# Mutating an antibody Fv against a Bradyrhizobium ankyrin repeat protein

The target is an ankyrin repeat domain-containing protein from Bradyrhizobium.

Target sequence: MGRGAKTQLWHEAALGLMEAIARRVKATPSLRGTHLSGPFWNACHGGQLAAAQYLFARGADLDWPAPWSGQTPLDIAEQAGRSNVVAWLLENGAIHGKRSG

Starting Fv, numbered sequentially along each chain: VH: DVQLQESGPSLVKPSQTLSLTCSVTGDSISNKSFSWIRKFPGNRLEYMGYVLLTGETGYNPSLKSRISITRDTSKNQYYLDLNSVTTEDTATYYCANRFLKYWGQGTLVTVSA VL: DIVLTQSPATLSVTPGNSVSLSCRASQSIDYMLHWYQQKSHESPRLLIKYASIRESGIPSRFRGRGRGTRFRLSINSVETEDFGMYFCQQDYSEIDTFGGGTKLEIK

Computed backbone of the complex, before any changes:
């Protein structure tokens, strides 16, 4: 998978640019399944419910722990105050990330 | 919470179709994706395929056109059909969620004349 | 297909000692490798996801590391409940694959 396409999807997901997201996923076969988990995490960080739902439907991991922090989509959506995304994540059984202690 | 349970025949004759059901309780499957996995005698695991919440499927090439994974959201069930079985398809069959965290208990299917 | 090769096939250990299990991928799978434990008559149990993140409820004596093609699962101070089969699994490709397993048994 090319870093450029995933990097762009990462940013588009945070901004909720649905036409761009859909176009990129359809054009890039490697952007599927678990590979969508980073962009999904960032859609949740950006409060972008439609983007999050789109990426989740295509195999993103609901509880993907960000490699740099261990925070899940639920953790970061709560931290960022994204109430609509938090509600949706909880409805789908999302969990918080592992605590260090 | 979420529980998965495989059901179906424990004995199937060669050349027949093996049909299994995965019943899900504790959550709706309408917004979930699932997988089928099997374990052969000798402890080898094989990922068979998946169905996404969109209905899109993906299958292990080793199973080619013999495999079909379907679902019925009104019954909260997933299905596995494996055509033209041979004794080499004898295995314990598992259903699991997409990320292989929640597994059914497994059902042993023996293919024997 | 991405082949995962686990070694050793069998590992005998006295409880209290530490062990390391190896999983090698035939091509880079980045961090998309996961570890499972399976005891007799049980379903597989997810231990480590994404190479190094312990699943909820997994004891801290289980630690994973690696990236690319080489991965290890360490178990510090093995306990009697730890004996059983260990599998690595990748989901980098569309169709997941599993390693052949390592049997951890009492010495």
């Amino acid at each position: 998978m090319g870093r450029g396409a995933k990097t762009q999807l990462w940013h588009e997901a945070a901004l909720g640019l649905m036409e761009a997201i859909a176009r990129r996923v359809k054009a890039t076969p490697s952007l599927r399944g678990t590979h969508l988990s980073g962009p999904f995490w960032n859609a949740c960080h950006g409060g972008q419910l439609a983007a999050a739902q789109y990426l989740f439907a295509r195999g993103a991991d609901l509880d993907w722990p960000a490699p740099w922090s261990g925070q899940t989509p639920l953790d970061i959506a709560e931290q960022a105050g994204r109430s609509n995304v938090v509600a949706w994540l909880l409805e789908n059984g999302a969990i918080h990330g592992k605590r260090s202690g | 919470d979420v529980q998965l349970q495989e059901s179906g025949p424990s004995l199937v004759k060669p050349s027949q179709t093996l049909s299994l059901t995965c019943s899900v309780t504790g959550d709706s499957i309408s917004n979930k994706s699932f997988s089928w996995i099997r374990k052969f005698p000798g402890n080898r695991l094989e990922y068979m395929g998946y169905v996404l919440l969109t209905g899109e499927t993906g299958y292990n090439p080793s199973l080619k056109s013999r495999i079909s994974i379907t679902r019925d959201t009104s019954k909260n069930q997933y299905y596995l059909d494996l055509n033209s079985v041979t004794t080499e398809d004898t295995a314990t069959y598992y259903c699991a969620n997409r990320f292989l965290k929640y597994w059914g208990q497994g059902t042993l299917v023996t293919v024997s004349a | 297909d991405i082949v995962l090769t686990q070694s050793p096939a069998t590992l005998s250990v006295t409880p209290g000692n530490s062990v390391s299990l190896s999983c090698r991928a035939s091509q880079s799978i980045d961090y998309m490798l996961h570890w499972y434990q399976q005891k007799s008559h049980e379903s597989p149990r997810l231990l480590i996801k994404y190479a190094s993140i312990r699943e909820s409820g997994i004891p801290s004596r289980f630690r994973g590391r690696g990236r690319g093609t080489r991965f290890r699962l360490s178990i510090n101070s093995v306990e009697t409940e730890d004996f059983g089969m260990y599998f690595c699994q990748q989901d980098y490709s569309e169709i997941d694959t599993f390693g052949g397993g390592t049997k951890l048994e009492i010495k």

All structures and outcomes here are computed predictions, and none has been tested by experiment.

## Trial 1: Heavy-chain positions 30, 53 and 98

Mutating heavy-chain serine 30 to threonine, leucine 53 to tyrosine and arginine 98 to aspartate gives a variant that ranks far worse than the starting design, which remains the template.

Of the original residues, only Leu53 has steady contacts, resting against the target's Phe56 and Ala57. The variant cannot be placed reliably on the target. Tyrosine may be too bulky here, or the charge reversal at 98 may disturb its loop.

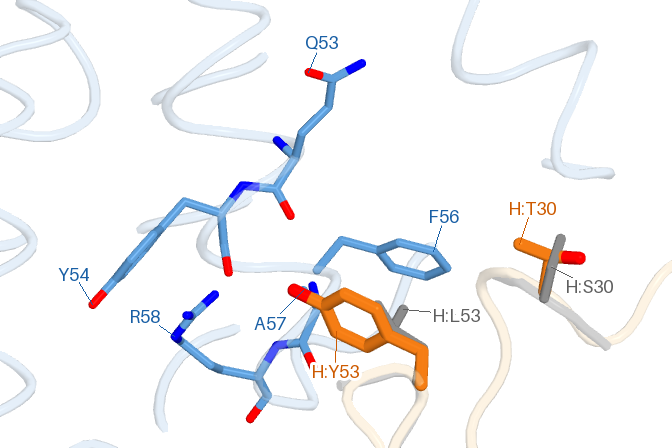
Heavy-chain leucine 53 to tyrosine and serine 30 to threonine, overlaid on the template's pose, with old side chains gray, new ones orange and target residues, including Phe56 and Ala57, blue. Each close-up shows one of several predicted models, with close polar atoms joined by dashes; the discussion ignores those that don't recur across predictions.

## Trial 2: Heavy-chain position 52 and light-chain position 94

Changing heavy-chain leucine 52 to isoleucine and light-chain glutamate 94 to glycine is expected to give a much weaker binder.

In the template, Leu52 lies against the target's Arg58, and Glu94 forms a salt bridge with its Arg32. Glycine removes that charge and makes the backbone more flexible, while isoleucine branches closer to the backbone. Either could matter, but the variant's position is too uncertain to tell.

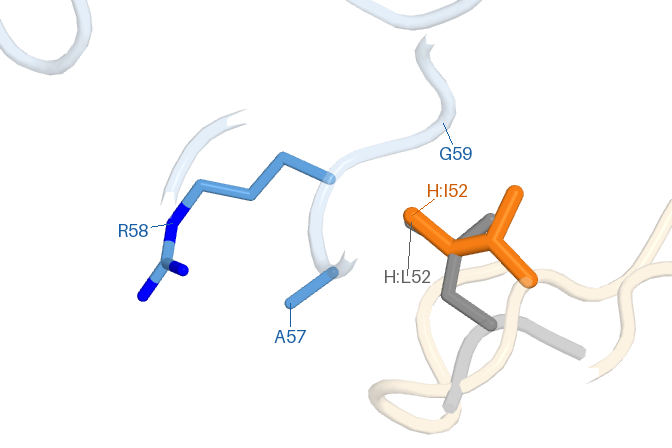
Heavy-chain leucine 52 to isoleucine, beside the target's Ala57, Arg58 and Gly59.

## Trial 3: Heavy-chain position 50

Heavy-chain tyrosine 50 to tryptophan ranks about the same, so the template stays.

Tryptophan gives up tyrosine's hydrogen bond to the target's Arg32 and finds no lasting partner. Elsewhere, heavy-chain Lys32 gains a hydrogen bond to the backbone of target Asn92. The lost bond may be minor, or the new one may offset it.

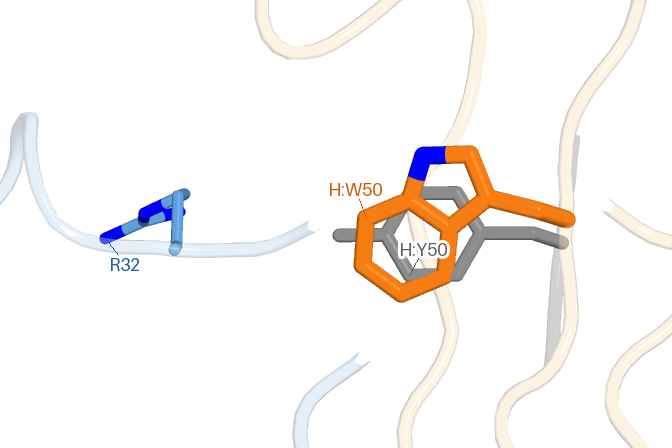
Heavy-chain tyrosine 50 to tryptophan, near the target's Arg32.

## Trial 4: Light-chain positions 31 and 92

With light-chain tyrosine 31 to valine and tyrosine 92 to leucine, the design ranks far worse.

Tyr31 originally leans on the target's Trp64, and Tyr92 meets its His35 through packing and a backbone hydrogen bond. No dependable complex emerges for the variant. Smaller aliphatic side chains may cover these target rings poorly, though the two mutations cannot be judged separately.

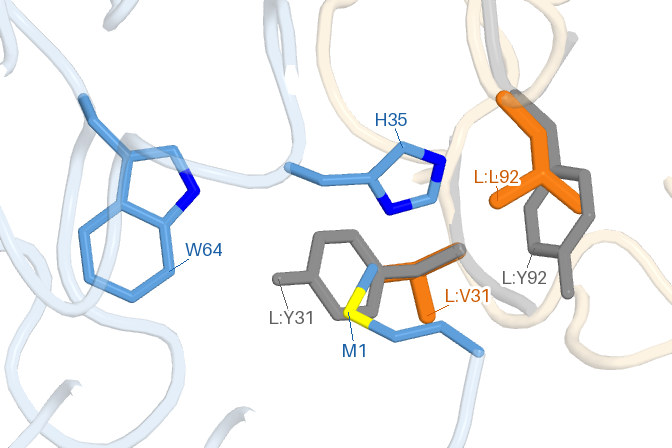
Light-chain tyrosine 92 to leucine and tyrosine 31 to valine, overlaid on the template's pose near target His35 and Trp64.

## Trial 5: Heavy-chain position 56 and light-chain position 91

Heavy-chain glutamate 56 to glutamine, paired with light-chain aspartate 91 to glutamate, is expected to make a far weaker binder.

Neutral glutamine cannot keep Glu56's salt bridge to the target's Arg32. Asp91 hydrogen-bonds to and packs against target Thr34, a fit that a longer side chain could spoil. Both explanations are tentative, because the variant has no clear placement.

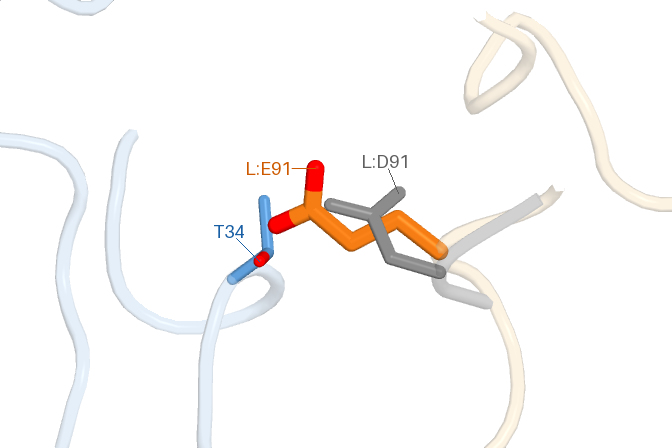
Light-chain aspartate 91 to glutamate, overlaid on the template's pose beside target Thr34.

## Trial 6: Light-chain positions 32 and 53

Light-chain methionine 32 to tyrosine and isoleucine 53 to valine together rank better, and this variant becomes the template.

Tyr32 keeps methionine's packing against the target's Thr34 and His35 and adds a hydrogen bond to its Lys6. Val53 sits on target Pro65, as isoleucine does. Other light-chain contacts shift: Tyr50 trades packing on Thr34 for a hydrogen bond, Asp91 loses its hydrogen bond to Thr34, and Glu94 loses its salt bridge to target Arg32. A ring that both packs and offers a hydroxyl plausibly explains the gain, but valine may contribute.

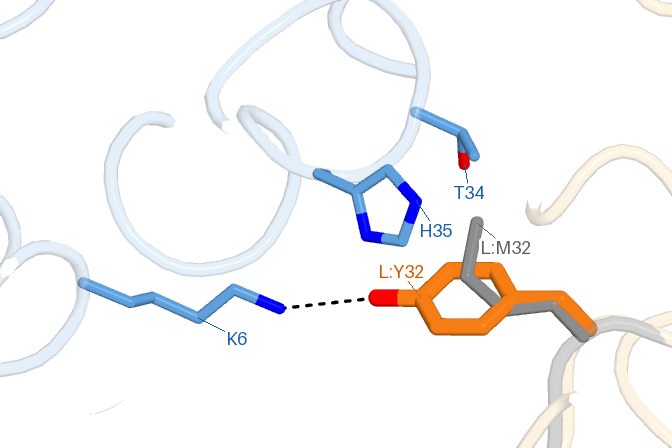
Light-chain methionine 32 to tyrosine, with the target's Lys6, Thr34 and His35.

## Trial 7: Heavy-chain positions 53 and 98 and light-chain position 94

This trial combines heavy-chain leucine 53 to valine and arginine 98 to lysine with light-chain glutamate 94 to aspartate. The result is expected to be a stronger binder, and all three mutations carry forward.

Val53 lets go of the target's Phe56 but stays against Ala57, where the two backbones now share a hydrogen bond. Position 98 still has no steady target contact, and Asp94 only grazes target Arg32.

In the heavy chain, Lys32 gains a hydrogen bond to target Asn92, Thr54 packing against Arg58, and Glu56 a salt bridge to Arg32. Light-chain Tyr50 loses its bond to target Thr34. The smaller valine may let its loop settle closer, although this trial does not isolate it.

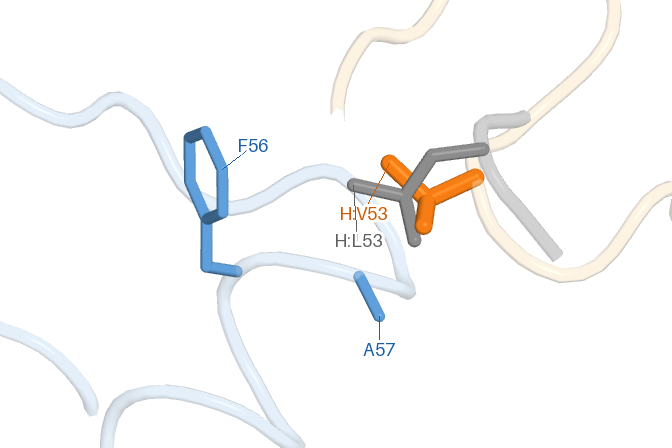
Heavy-chain leucine 53 to valine, beside the target's Phe56 and Ala57.

## Trial 8: Light-chain position 50

Light-chain tyrosine 50 to alanine ranks far worse than the template.

The tyrosine hydrogen-bonds to the target's Asp61 and lies against Trp64 and Pro65, whereas alanine hardly reaches Pro65. Heavy-chain Lys32 and Phe99 also lose contacts with target Asn92 and Gly59, respectively. Light-chain Lys49 picks up a salt bridge to Asp61 and packing on Pro65, but this apparently cannot replace the ring and its hydroxyl.

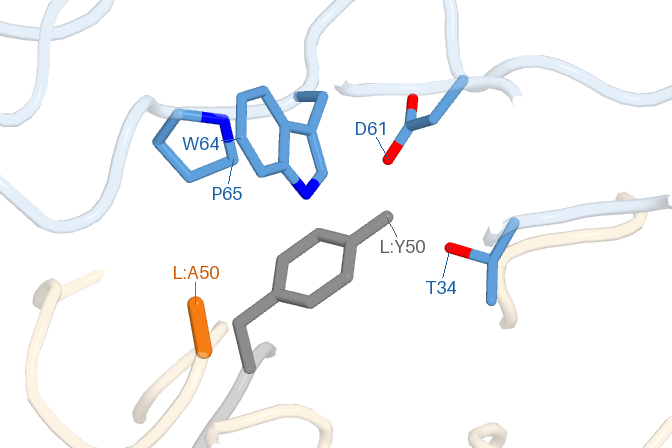
Light-chain tyrosine 50 to alanine, among the target's Thr34, Asp61, Trp64 and Pro65.

## Trial 9: Heavy-chain position 52

Mutating heavy-chain leucine 52 to phenylalanine leaves the ranking essentially unchanged, and leucine stays.

The ring keeps the contact with the target's Arg58 and spreads onto Gly33 and Gly59. There seems to be room for a larger hydrophobic side chain, but touching more of the target brings no evident benefit here.

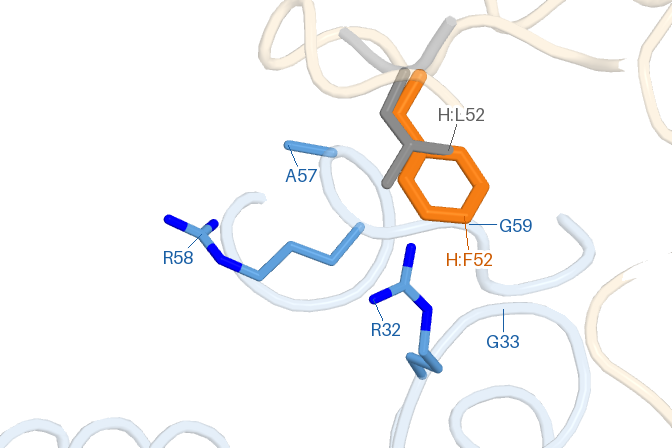
Heavy-chain leucine 52 to phenylalanine, near the target's Gly33, Arg58 and Gly59.

## Trial 10: Heavy-chain position 53 and light-chain positions 31 and 32

Heavy-chain valine 53 to tyrosine joins light-chain tyrosine 31 to arginine and tyrosine 32 to methionine. A much weaker binder is expected.

In the template, Val53 engages the target's Ala57, Tyr31 its Pro67, and Tyr32 its Thr34 and His35. The variant yields no trustworthy arrangement to compare. As in trial 1, tyrosine at heavy-chain 53 accompanies a large drop, which suggests crowding, but other mutations are present both times.

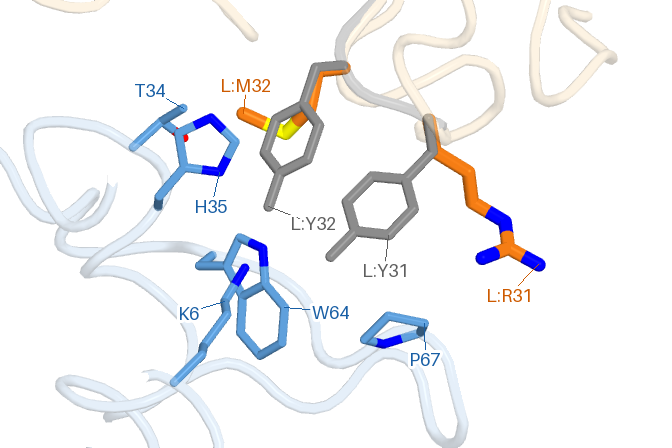
Light-chain tyrosine 32 to methionine and tyrosine 31 to arginine, overlaid on the template's pose near target Thr34, His35, Trp64 and Pro67.

## Trial 11: Light-chain position 92

Light-chain tyrosine 92 to aspartate ranks better and enters the template.

The backbone hydrogen bond to the target's His35 persists, while ring packing gives way to a side-chain hydrogen bond with the same histidine. Light-chain Tyr31 also gains a hydrogen bond to target Trp64. A short carboxylate can accept a hydrogen bond from histidine, which probably suits this spot better than bulk. The leucine of trial 4 offers no such group.

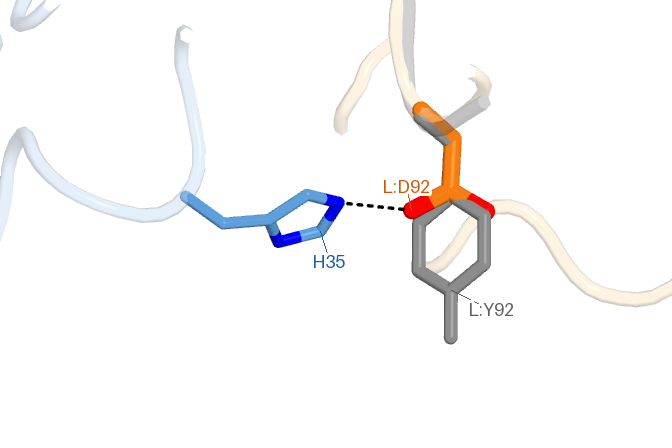
Light-chain tyrosine 92 to aspartate, beside the target's His35.

## Trial 12: Light-chain positions 50 and 54

After light-chain tyrosine 50 to glycine and arginine 54 to serine, the design is expected to be a far weaker binder.

Glycine loses the contacts with the target's Asp61, Trp64 and Pro65, and light-chain Tyr31 loses its bond to Trp64. Light-chain Lys49 again reaches Asp61 and Pro65, and light-chain Val53 meets target Gly70, without rescuing the design. Position 54 only brushes target Lys98 before and after, so the missing tyrosine is the likely cause, in line with trial 8.

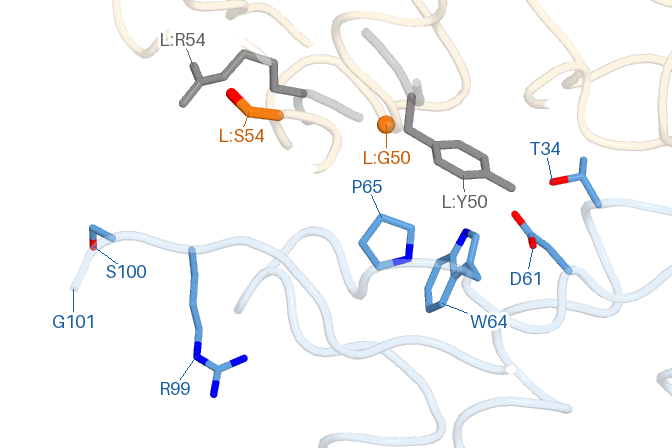
Light-chain tyrosine 50 to glycine and arginine 54 to serine, with target residues including Asp61, Trp64, Pro65 and Arg99.

## Trial 13: Heavy-chain positions 29 and 31

Changing heavy-chain isoleucine 29 to valine and asparagine 31 to lysine ranks better, giving a new template.

Their own contacts do not explain this. Position 29 has no steady partner on the target, and Lys31 gives up asparagine's hydrogen bond to target Asn92, merely skimming that residue and Phe56. The benefit may be indirect: neighboring heavy-chain Lys32 now packs against both and hydrogen-bonds to the backbone of Asn92.

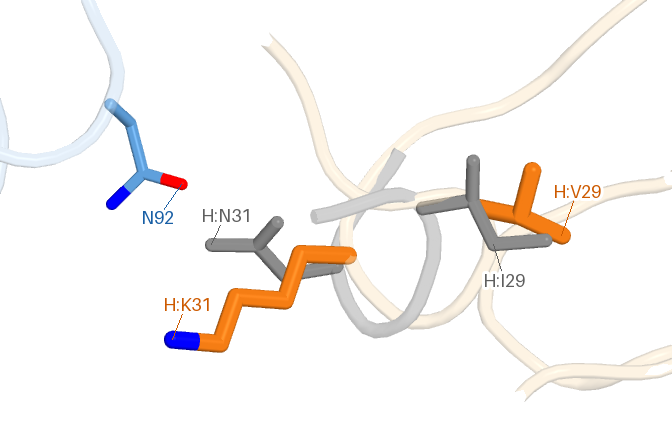
Heavy-chain asparagine 31 to lysine and isoleucine 29 to valine, with the target's Asn92.

## Trial 14: Heavy-chain position 31 and light-chain position 91

Heavy-chain lysine 31 to isoleucine with light-chain aspartate 91 to threonine ranks worse, and neither is kept.

Like lysine, isoleucine makes only glancing contact with the target's Phe56 and Asn92. Thr91 loses most of aspartate's packing against target Thr34. That is the more visible loss, though either mutation could be responsible.

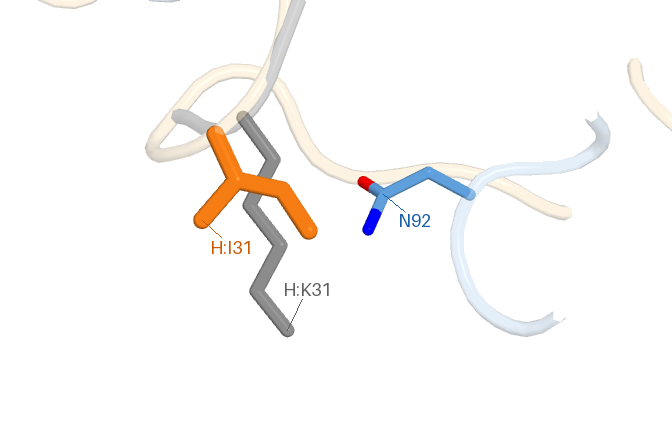
Heavy-chain lysine 31 to isoleucine, near the target's Asn92.

## Trial 15: Heavy-chain position 54

Heavy-chain threonine 54 to valine ranks about level with the template and is not adopted.

The similarly shaped valine keeps the packing against the target's Ala57 and Arg58, and its backbone gains a hydrogen bond to that of Ala57. Threonine's hydroxyl appears dispensable.

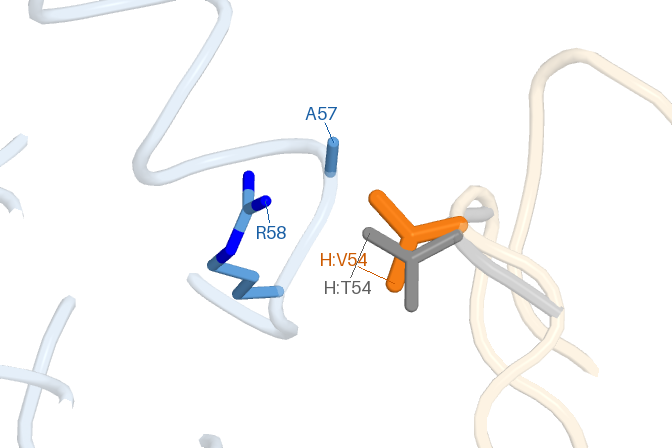
Heavy-chain threonine 54 to valine, beside the target's Ala57 and Arg58.

## The final design and what the predictions favor

The best design is the template from trial 13, which ranks far better than the start and has a confidently predicted interface. It carries heavy-chain Val29, Lys31, Val53 and Lys98, and light-chain Tyr32, Val53, Asp92 and Asp94.

Final sequences: VH: DVQLQESGPSLVKPSQTLSLTCSVTGDSVSKKSFSWIRKFPGNRLEYMGYVLVTGETGYNPSLKSRISITRDTSKNQYYLDLNSVTTEDTATYYCANKFLKYWGQGTLVTVSA VL: DIVLTQSPATLSVTPGNSVSLSCRASQSIDYYLHWYQQKSHESPRLLIKYASVRESGIPSRFRGRGRGTRFRLSINSVETEDFGMYFCQQDDSDIDTFGGGTKLEIK

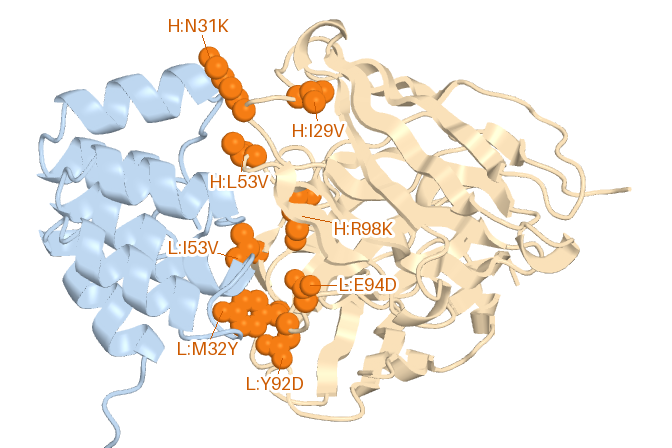
The final complex, with the target pale blue, the binder pale orange and side chains that differ from the start as orange spheres.

On the light chain, the predictions most clearly favor tyrosine at 50, covering the target's Trp64 and Pro65 while bonding to Asp61, and a short acceptor such as aspartate at 92, facing target His35. Combined mutations also support Tyr31 against target Trp64 and Pro67, Tyr32 across target Lys6, Thr34 and His35, and Asp91 against Thr34.

On the heavy chain, they favor compact residues at 53 and 54 along the target's Ala57 and Arg58, with leucine or phenylalanine at 52. Lys32 meets target Phe56 and Asn92, while Phe99, never varied, covers target Ala60 and Asp61. Acidic partners appear to suit the target's Arg32, which forms salt bridges with heavy-chain Glu56 and light-chain Asp94 in the final model.

The predictions argue most strongly against a tiny residue at light-chain 50. With less certainty, they disfavor a bulky ring at heavy-chain 53, losing the rings at light-chain 31 and 32, replacing light-chain Asp91, and removing the negative charges around the target's Arg32.